# Reshaping a minibinder's interface with a DUF1508 protein

The binder covers a stretch of β-strands on its target, together with neighboring loops and the N-terminal tail. The strands offer hydrophobic and aromatic side chains beside positively charged arginines, while the loops and tail expose backbone groups for hydrogen bonding. The target is a DUF1508 domain-containing protein from Alphaproteobacteria, and its partner is an 83-residue minibinder.

Target sequence: MATRPYPSFLIYKDAVGEFRWRYQASNTKIIADSGEGYVNKADCQHGIDLVKASANSEVWVTQDAK

Starting binder sequence: SRLRIRVELTPFFANVDVYVNRRDPDLIDAVERVAFAFAREVLRRSGQQVAIDIEPEGGEVDIWAEMPREFLREYLRLIRRLD

All structures and outcomes here are computed rather than measured, and real binding may differ. Each candidate is made from the reference, the best design so far, and is compared with it. The starting binder is the first reference.

## The target's arginines and the loop around I30

E66→D vs. the reference: predicted to bind more weakly. On the binder's fourth strand, E66 forms salt bridges with target R4 and R22. Aspartate has the same charge but is one methylene shorter, and it keeps only the bridge to R22, which suggests that reach matters here. Binder Q49 also loses its backbone hydrogen bond to target R22. E66 stays.

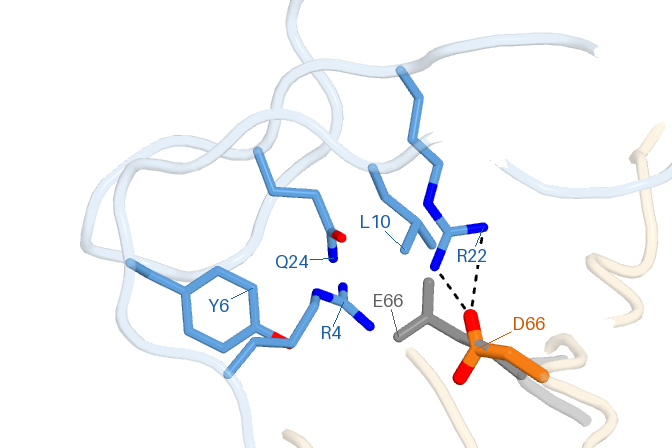
Binder E66→D near target R4, R22 and Q24, with the old side chain gray, the new one orange and target residues blue. Each close-up shows one of several predicted models, with close polar atoms joined by dashes; the discussion ignores those that don't recur across predictions.

The modeled complex suggests that F13→H, versus the reference, tightens binding to the target. Both rings pack against target I30 from the binder's second strand, and the only other change is that binder F12 loses contact with target N27, so the contacts do not explain the gain. A smaller, more polar ring may suit the polar residues nearby. This candidate becomes the reference.

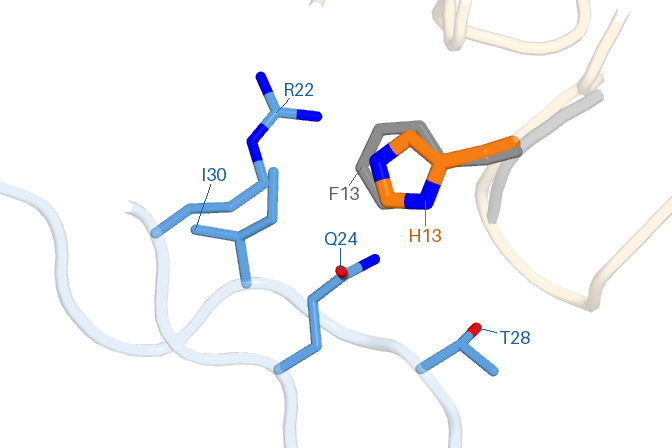
Binder F13→H beside target Q24, T28 and I30.

## Target Y12, the N-terminal tail and the flanking loops

The predicted change in binding for A51→L is a large decrease. A51, on the binder's third strand, rests against target Y12. With leucine there, the binder cannot be placed reliably on the target. A plausible reading is that the space fits a methyl group and little more, so alanine is kept.

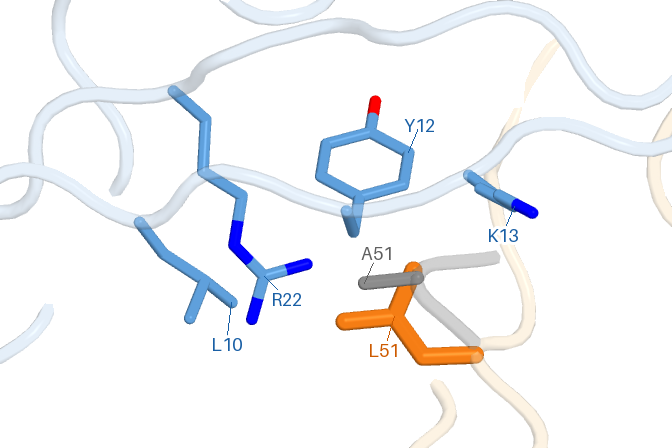
Binder A51→L among target L10, Y12, K13 and R22.

R6→L vs. the reference: equivalent in predicted binding. In this reference, R6 on the binder's first strand only grazes target M1, and leucine makes no consistent contact at all. There seems to be little to lose or gain, and the mutation is not carried forward.

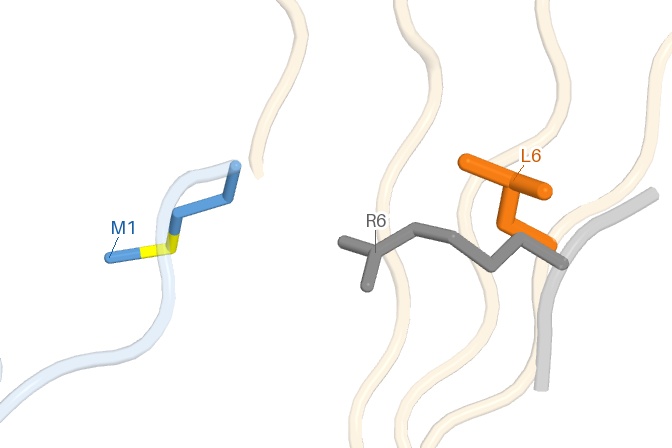
Binder R6→L near target M1.

Modeling suggests that D17→P + R40→Y loosens binding relative to the reference. D17, on the binder's second strand, hydrogen-bonds to the backbone of target M1, and proline gives up that contact. On the first helix, tyrosine packs against target A15 as arginine does. Proline, which also fits poorly in strands, is the likelier culprit, though the pair does not isolate it. Neither mutation is kept.

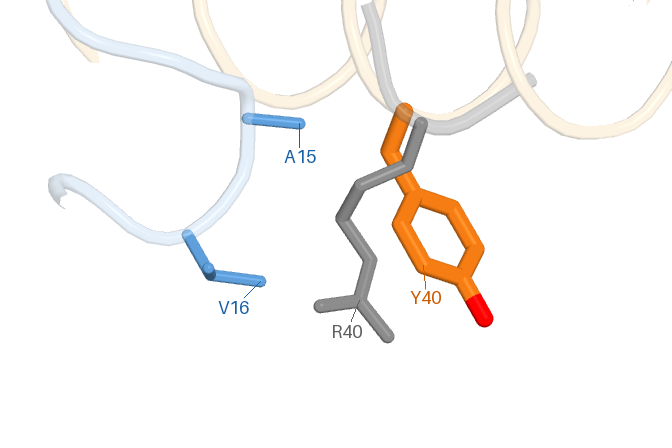
Binder R40→Y beside target A15 and V16.

For F12→W + D53→L, the computed change in binding is an increase. In a binder loop, F12 packs only against target K29, whereas the larger tryptophan spans target N27, T28 and K29, with a backbone hydrogen bond to T28. On the third strand, D53 scarcely reaches target M1, while leucine packs against both M1 and Y12 of the target, putting a hydrophobic group where a charge was.

Hydrogen bonds also appear from binder T10 to target T28 and from binder Y19 to the backbone of target M1. Better packing at either site could account for the gain. Both mutations join H13 in the new reference.

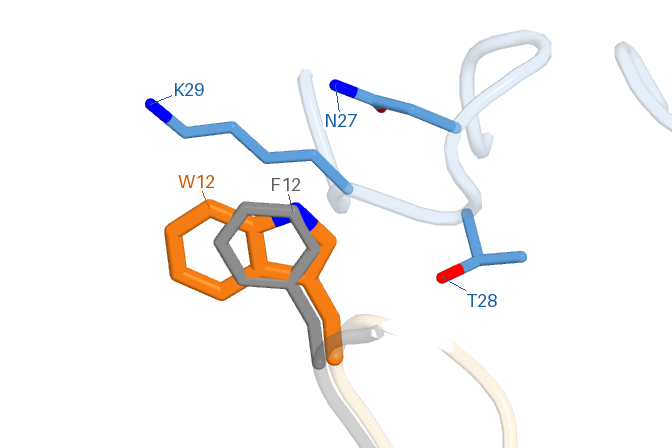
Binder F12→W beside target N27, T28 and K29.

R6→Q + A39→K vs. the reference: predicted to be much weaker. Binder R6 is marginal to the interface, while A39 on the first helix sits against target A15. The candidate has no dependable binding arrangement to inspect. Since position 6 tolerates leucine, suspicion falls on the long, charged lysine, although glutamine is not tested alone. The reference stands.

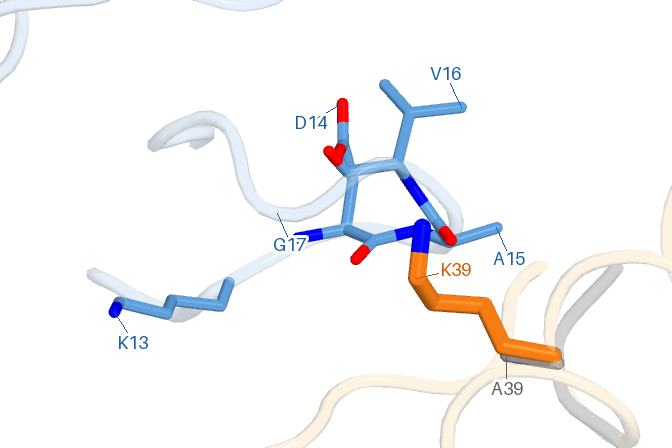
Binder A39→K, laid onto the reference's pose, near target D14, A15 and V16.

The modeled complex suggests that N15→Q + D62→R greatly loosens binding. On the binder's second strand, the longer glutamine turns a glancing contact with target Y6 into a hydrogen bond. On the fourth, however, arginine loses the bond that D62 makes to the backbone of target M1. Binder D17 lets go of M1 too, and binder W12 leaves target N27.

Binder Y19 gains packing against target M1, but the new contacts apparently cannot make up for the disturbed hold on the tail. The pair is set aside.

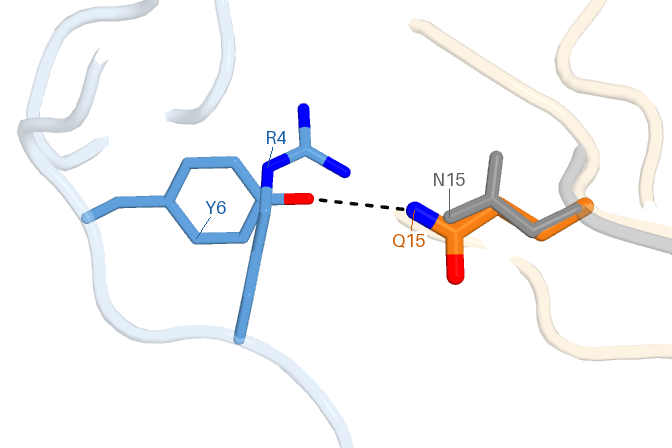
Binder N15→Q near target R4 and Y6.

## The target loops around T28 and A15

The expected change in binding for P11→N is a large decrease. P11 lies in the binder loop next to W12 and packs against target T28. With asparagine, no trustworthy pose emerges. Proline restricts the backbone, so it may hold this loop in a shape that matches the target. It is retained.

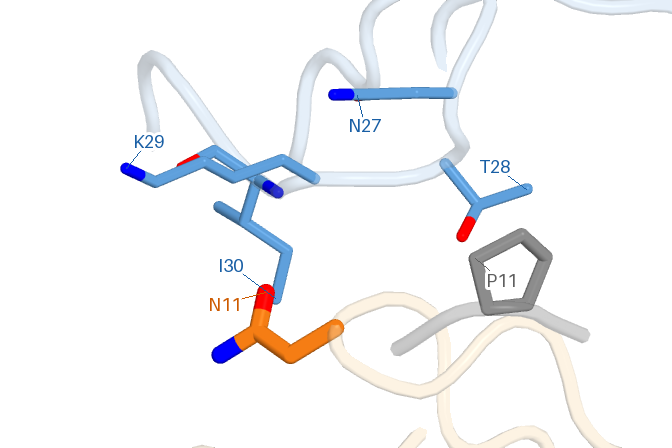
Binder P11→N, laid onto the reference's pose, near target N27, T28, K29 and I30.

R40→L vs. the reference: about equal in computed binding. Either side chain packs against target A15 from the binder's first helix, suggesting that this contact uses arginine's hydrocarbon stem more than its charge. Elsewhere, binder F36 gains packing against target D14, while binder Q49 loses a hydrogen bond to the backbone of target A15. R40 remains.

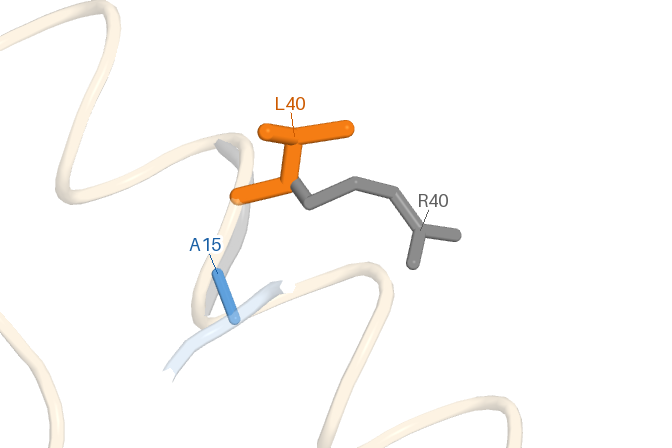
Binder R40→L beside target A15.

## The target's tail at T3

The model suggests that E8→A leaves binding essentially unchanged. Alanine removes the hydrogen bond from the binder's first strand to target T3, and binder W12 loses contact with target N27. A hydrogen bond can be worth little when water serves both partners about as well, which may be the case here. The reference keeps E8.

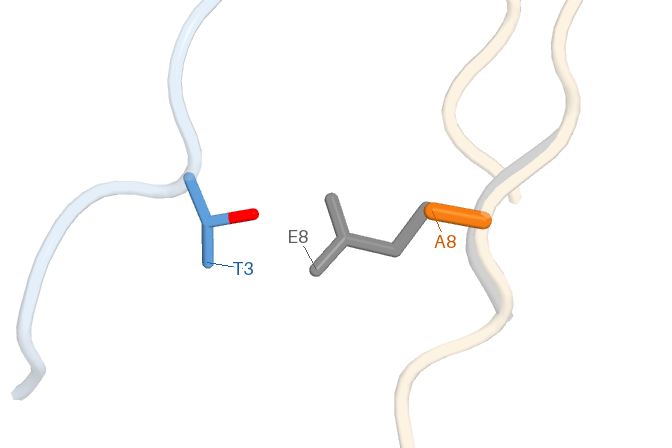
Binder E8→A beside target T3.

## The binder's rings and first helix

For W12→R + F36→H, the predicted change in binding is a steep decrease. Arginine in the binder loop keeps the contacts with target T28 and K29 but misses N27, which binder P11 now touches. On the helix, F36 packs against target K13 and A15, whereas histidine only skims target D14 and A15. Both mutations trade hydrophobic surface for polarity, and either could be responsible. Neither is adopted.

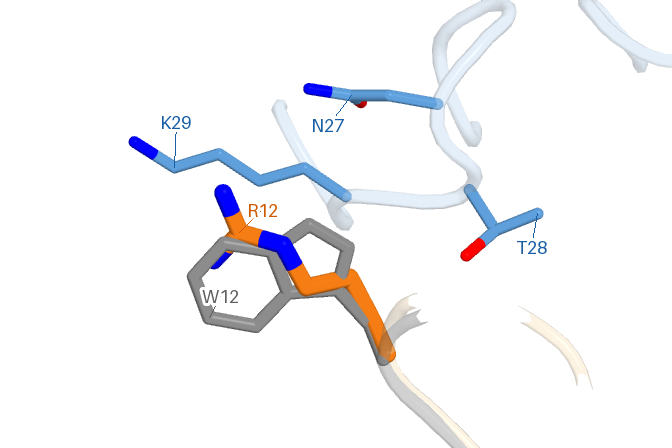
Binder W12→R beside target N27, T28 and K29.

A39→T + L43→M vs. the reference: expected to bind far more weakly. On the binder's helix, threonine still packs against target A15, while methionine loses the faint contact L43 has with it. Farther away, binder W12 and Y19 lose their hydrogen bonds to target T28 and M1, respectively, and binder Q49 swaps packing against target Y12 for a hydrogen bond.

These scattered changes hint that the branched threonine nudges the whole binder, though methionine may contribute. The reference is unchanged.

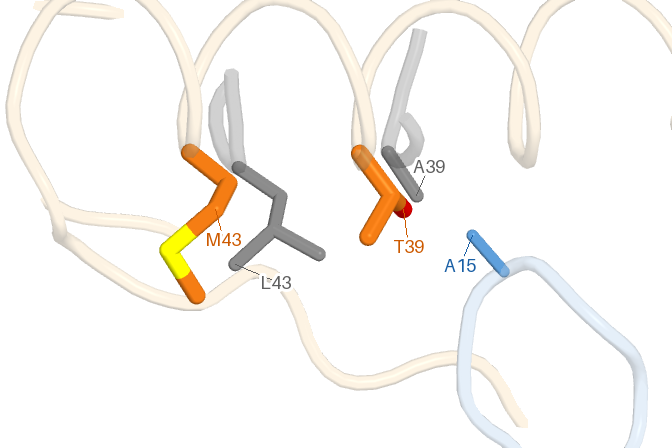
Binder A39→T + L43→M near target A15.

The modeled complex points to looser binding with H13→N + F36→Q. In the current reference, binder H13 packs against target I30 and also hydrogen-bonds to target Q24. Asparagine exchanges these for a bond to the backbone of target T28. Glutamine at binder position 36 loses the packing against target K13 and hardly meets A15. Losing either ring could explain the result, and both are kept.

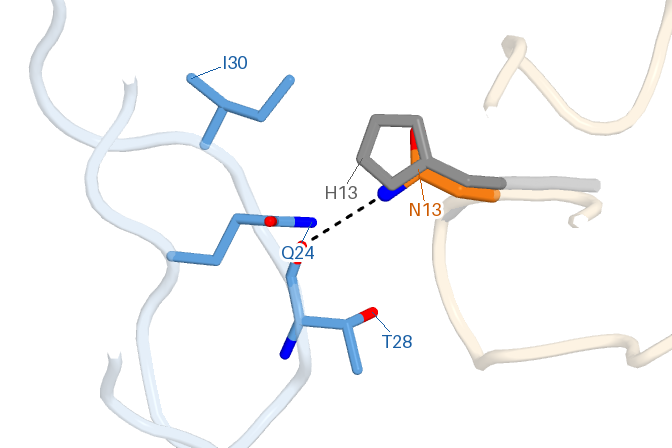
Binder H13→N among target Q24, T28 and I30.

The computed change in binding for H13→D is a large decrease. Where histidine engages target Q24 and I30, aspartate leaves the binder without a well-defined position. It lacks the ring shared by phenylalanine and histidine and would bring a charge close to a hydrophobic side chain, which may be why it fares badly. H13 stays.

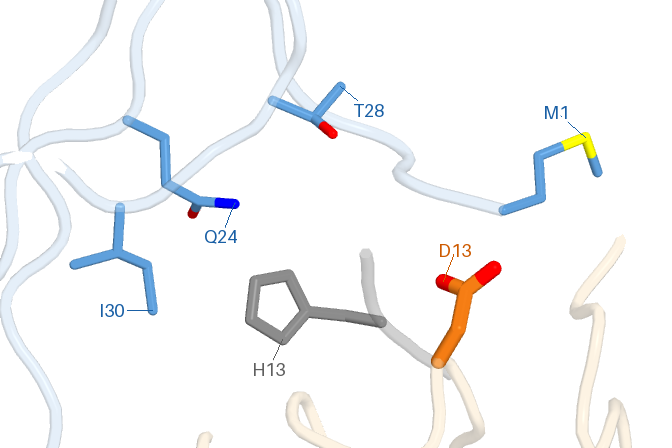
Binder H13→D with target M1, Q24, T28 and I30.

## The target's strands at K13 and R22

I52→K vs. the reference: much weaker predicted binding. I52, on the binder's third strand, makes a backbone-to-backbone hydrogen bond with target K13, and the lysine variant yields no reliable complex. Lysine could in principle make the same bond, so that contact does not explain the loss. Isoleucine may instead be supporting the strand's shape. The mutation is dropped.

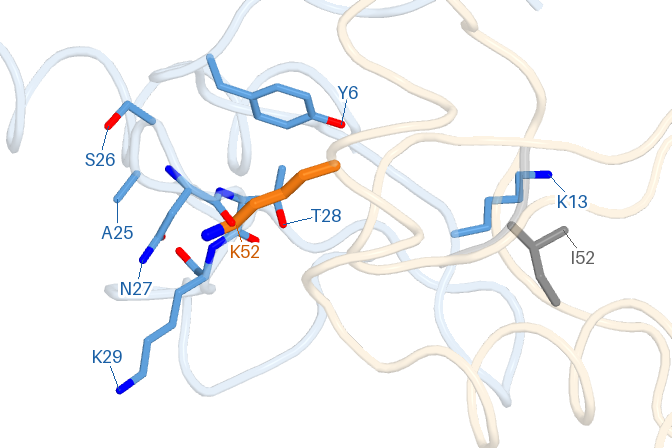
Binder I52→K, laid onto the reference's pose, with target Y6, K13 and A25 through K29.

Modeling suggests that E66→K, versus the reference, sharply loosens binding. Binder E66 bridges target R4 and R22 and, in this reference, hydrogen-bonds to target Q24. With lysine, the binder's placement becomes uncertain, probably because a positive charge would face the arginines. Together with the milder loss for aspartate, this implies that both charge and length matter. E66 is retained.

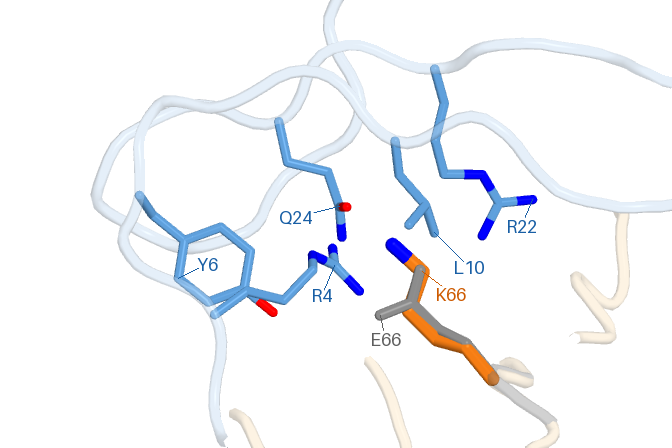
Binder E66→K, laid onto the reference's pose, near target R4, R22 and Q24.

## The whole interface

The best design overall carries F12→W + F13→H + D53→L and is predicted to bind far better than the starting binder, with a confidently modeled interface.

Final binder sequence: SRLRIRVELTPWHANVDVYVNRRDPDLIDAVERVAFAFAREVLRRSGQQVAILIEPEGGEVDIWAEMPREFLREYLRLIRRLD

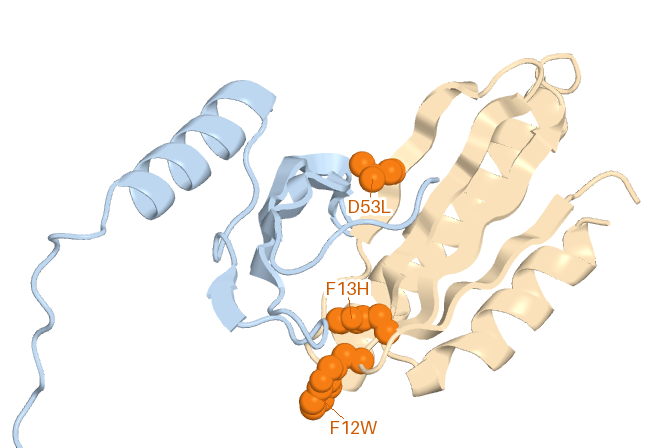
The whole final complex, with the target pale blue, the binder pale orange and the side chains that differ from the start as orange spheres.

Against the target loop from N27 to I30, the predictions favor a run of rings on the binder: proline at 11, tryptophan at 12 and histidine at 13. Hydrophobic leucine at binder position 53 suits target M1 and Y12, although its benefit is seen only together with W12. Binder position 66 favors the charge and reach of glutamate opposite target R4 and R22.

On the less direct evidence of paired mutations, the predictions also favor keeping binder D17 and D62 at the backbone of target M1, and aromatic F36 and small A39 against target A15. Binder positions 6, 8 and 40 look more forgiving, accepting leucine, alanine and leucine, respectively, with no clear predicted gain or loss.

The changes to avoid in the binder, according to the models, are extra bulk at 51 and probably 39, a negative charge at 13, lysine at 52, a shortened or positive side chain at 66, and loss of the proline at 11.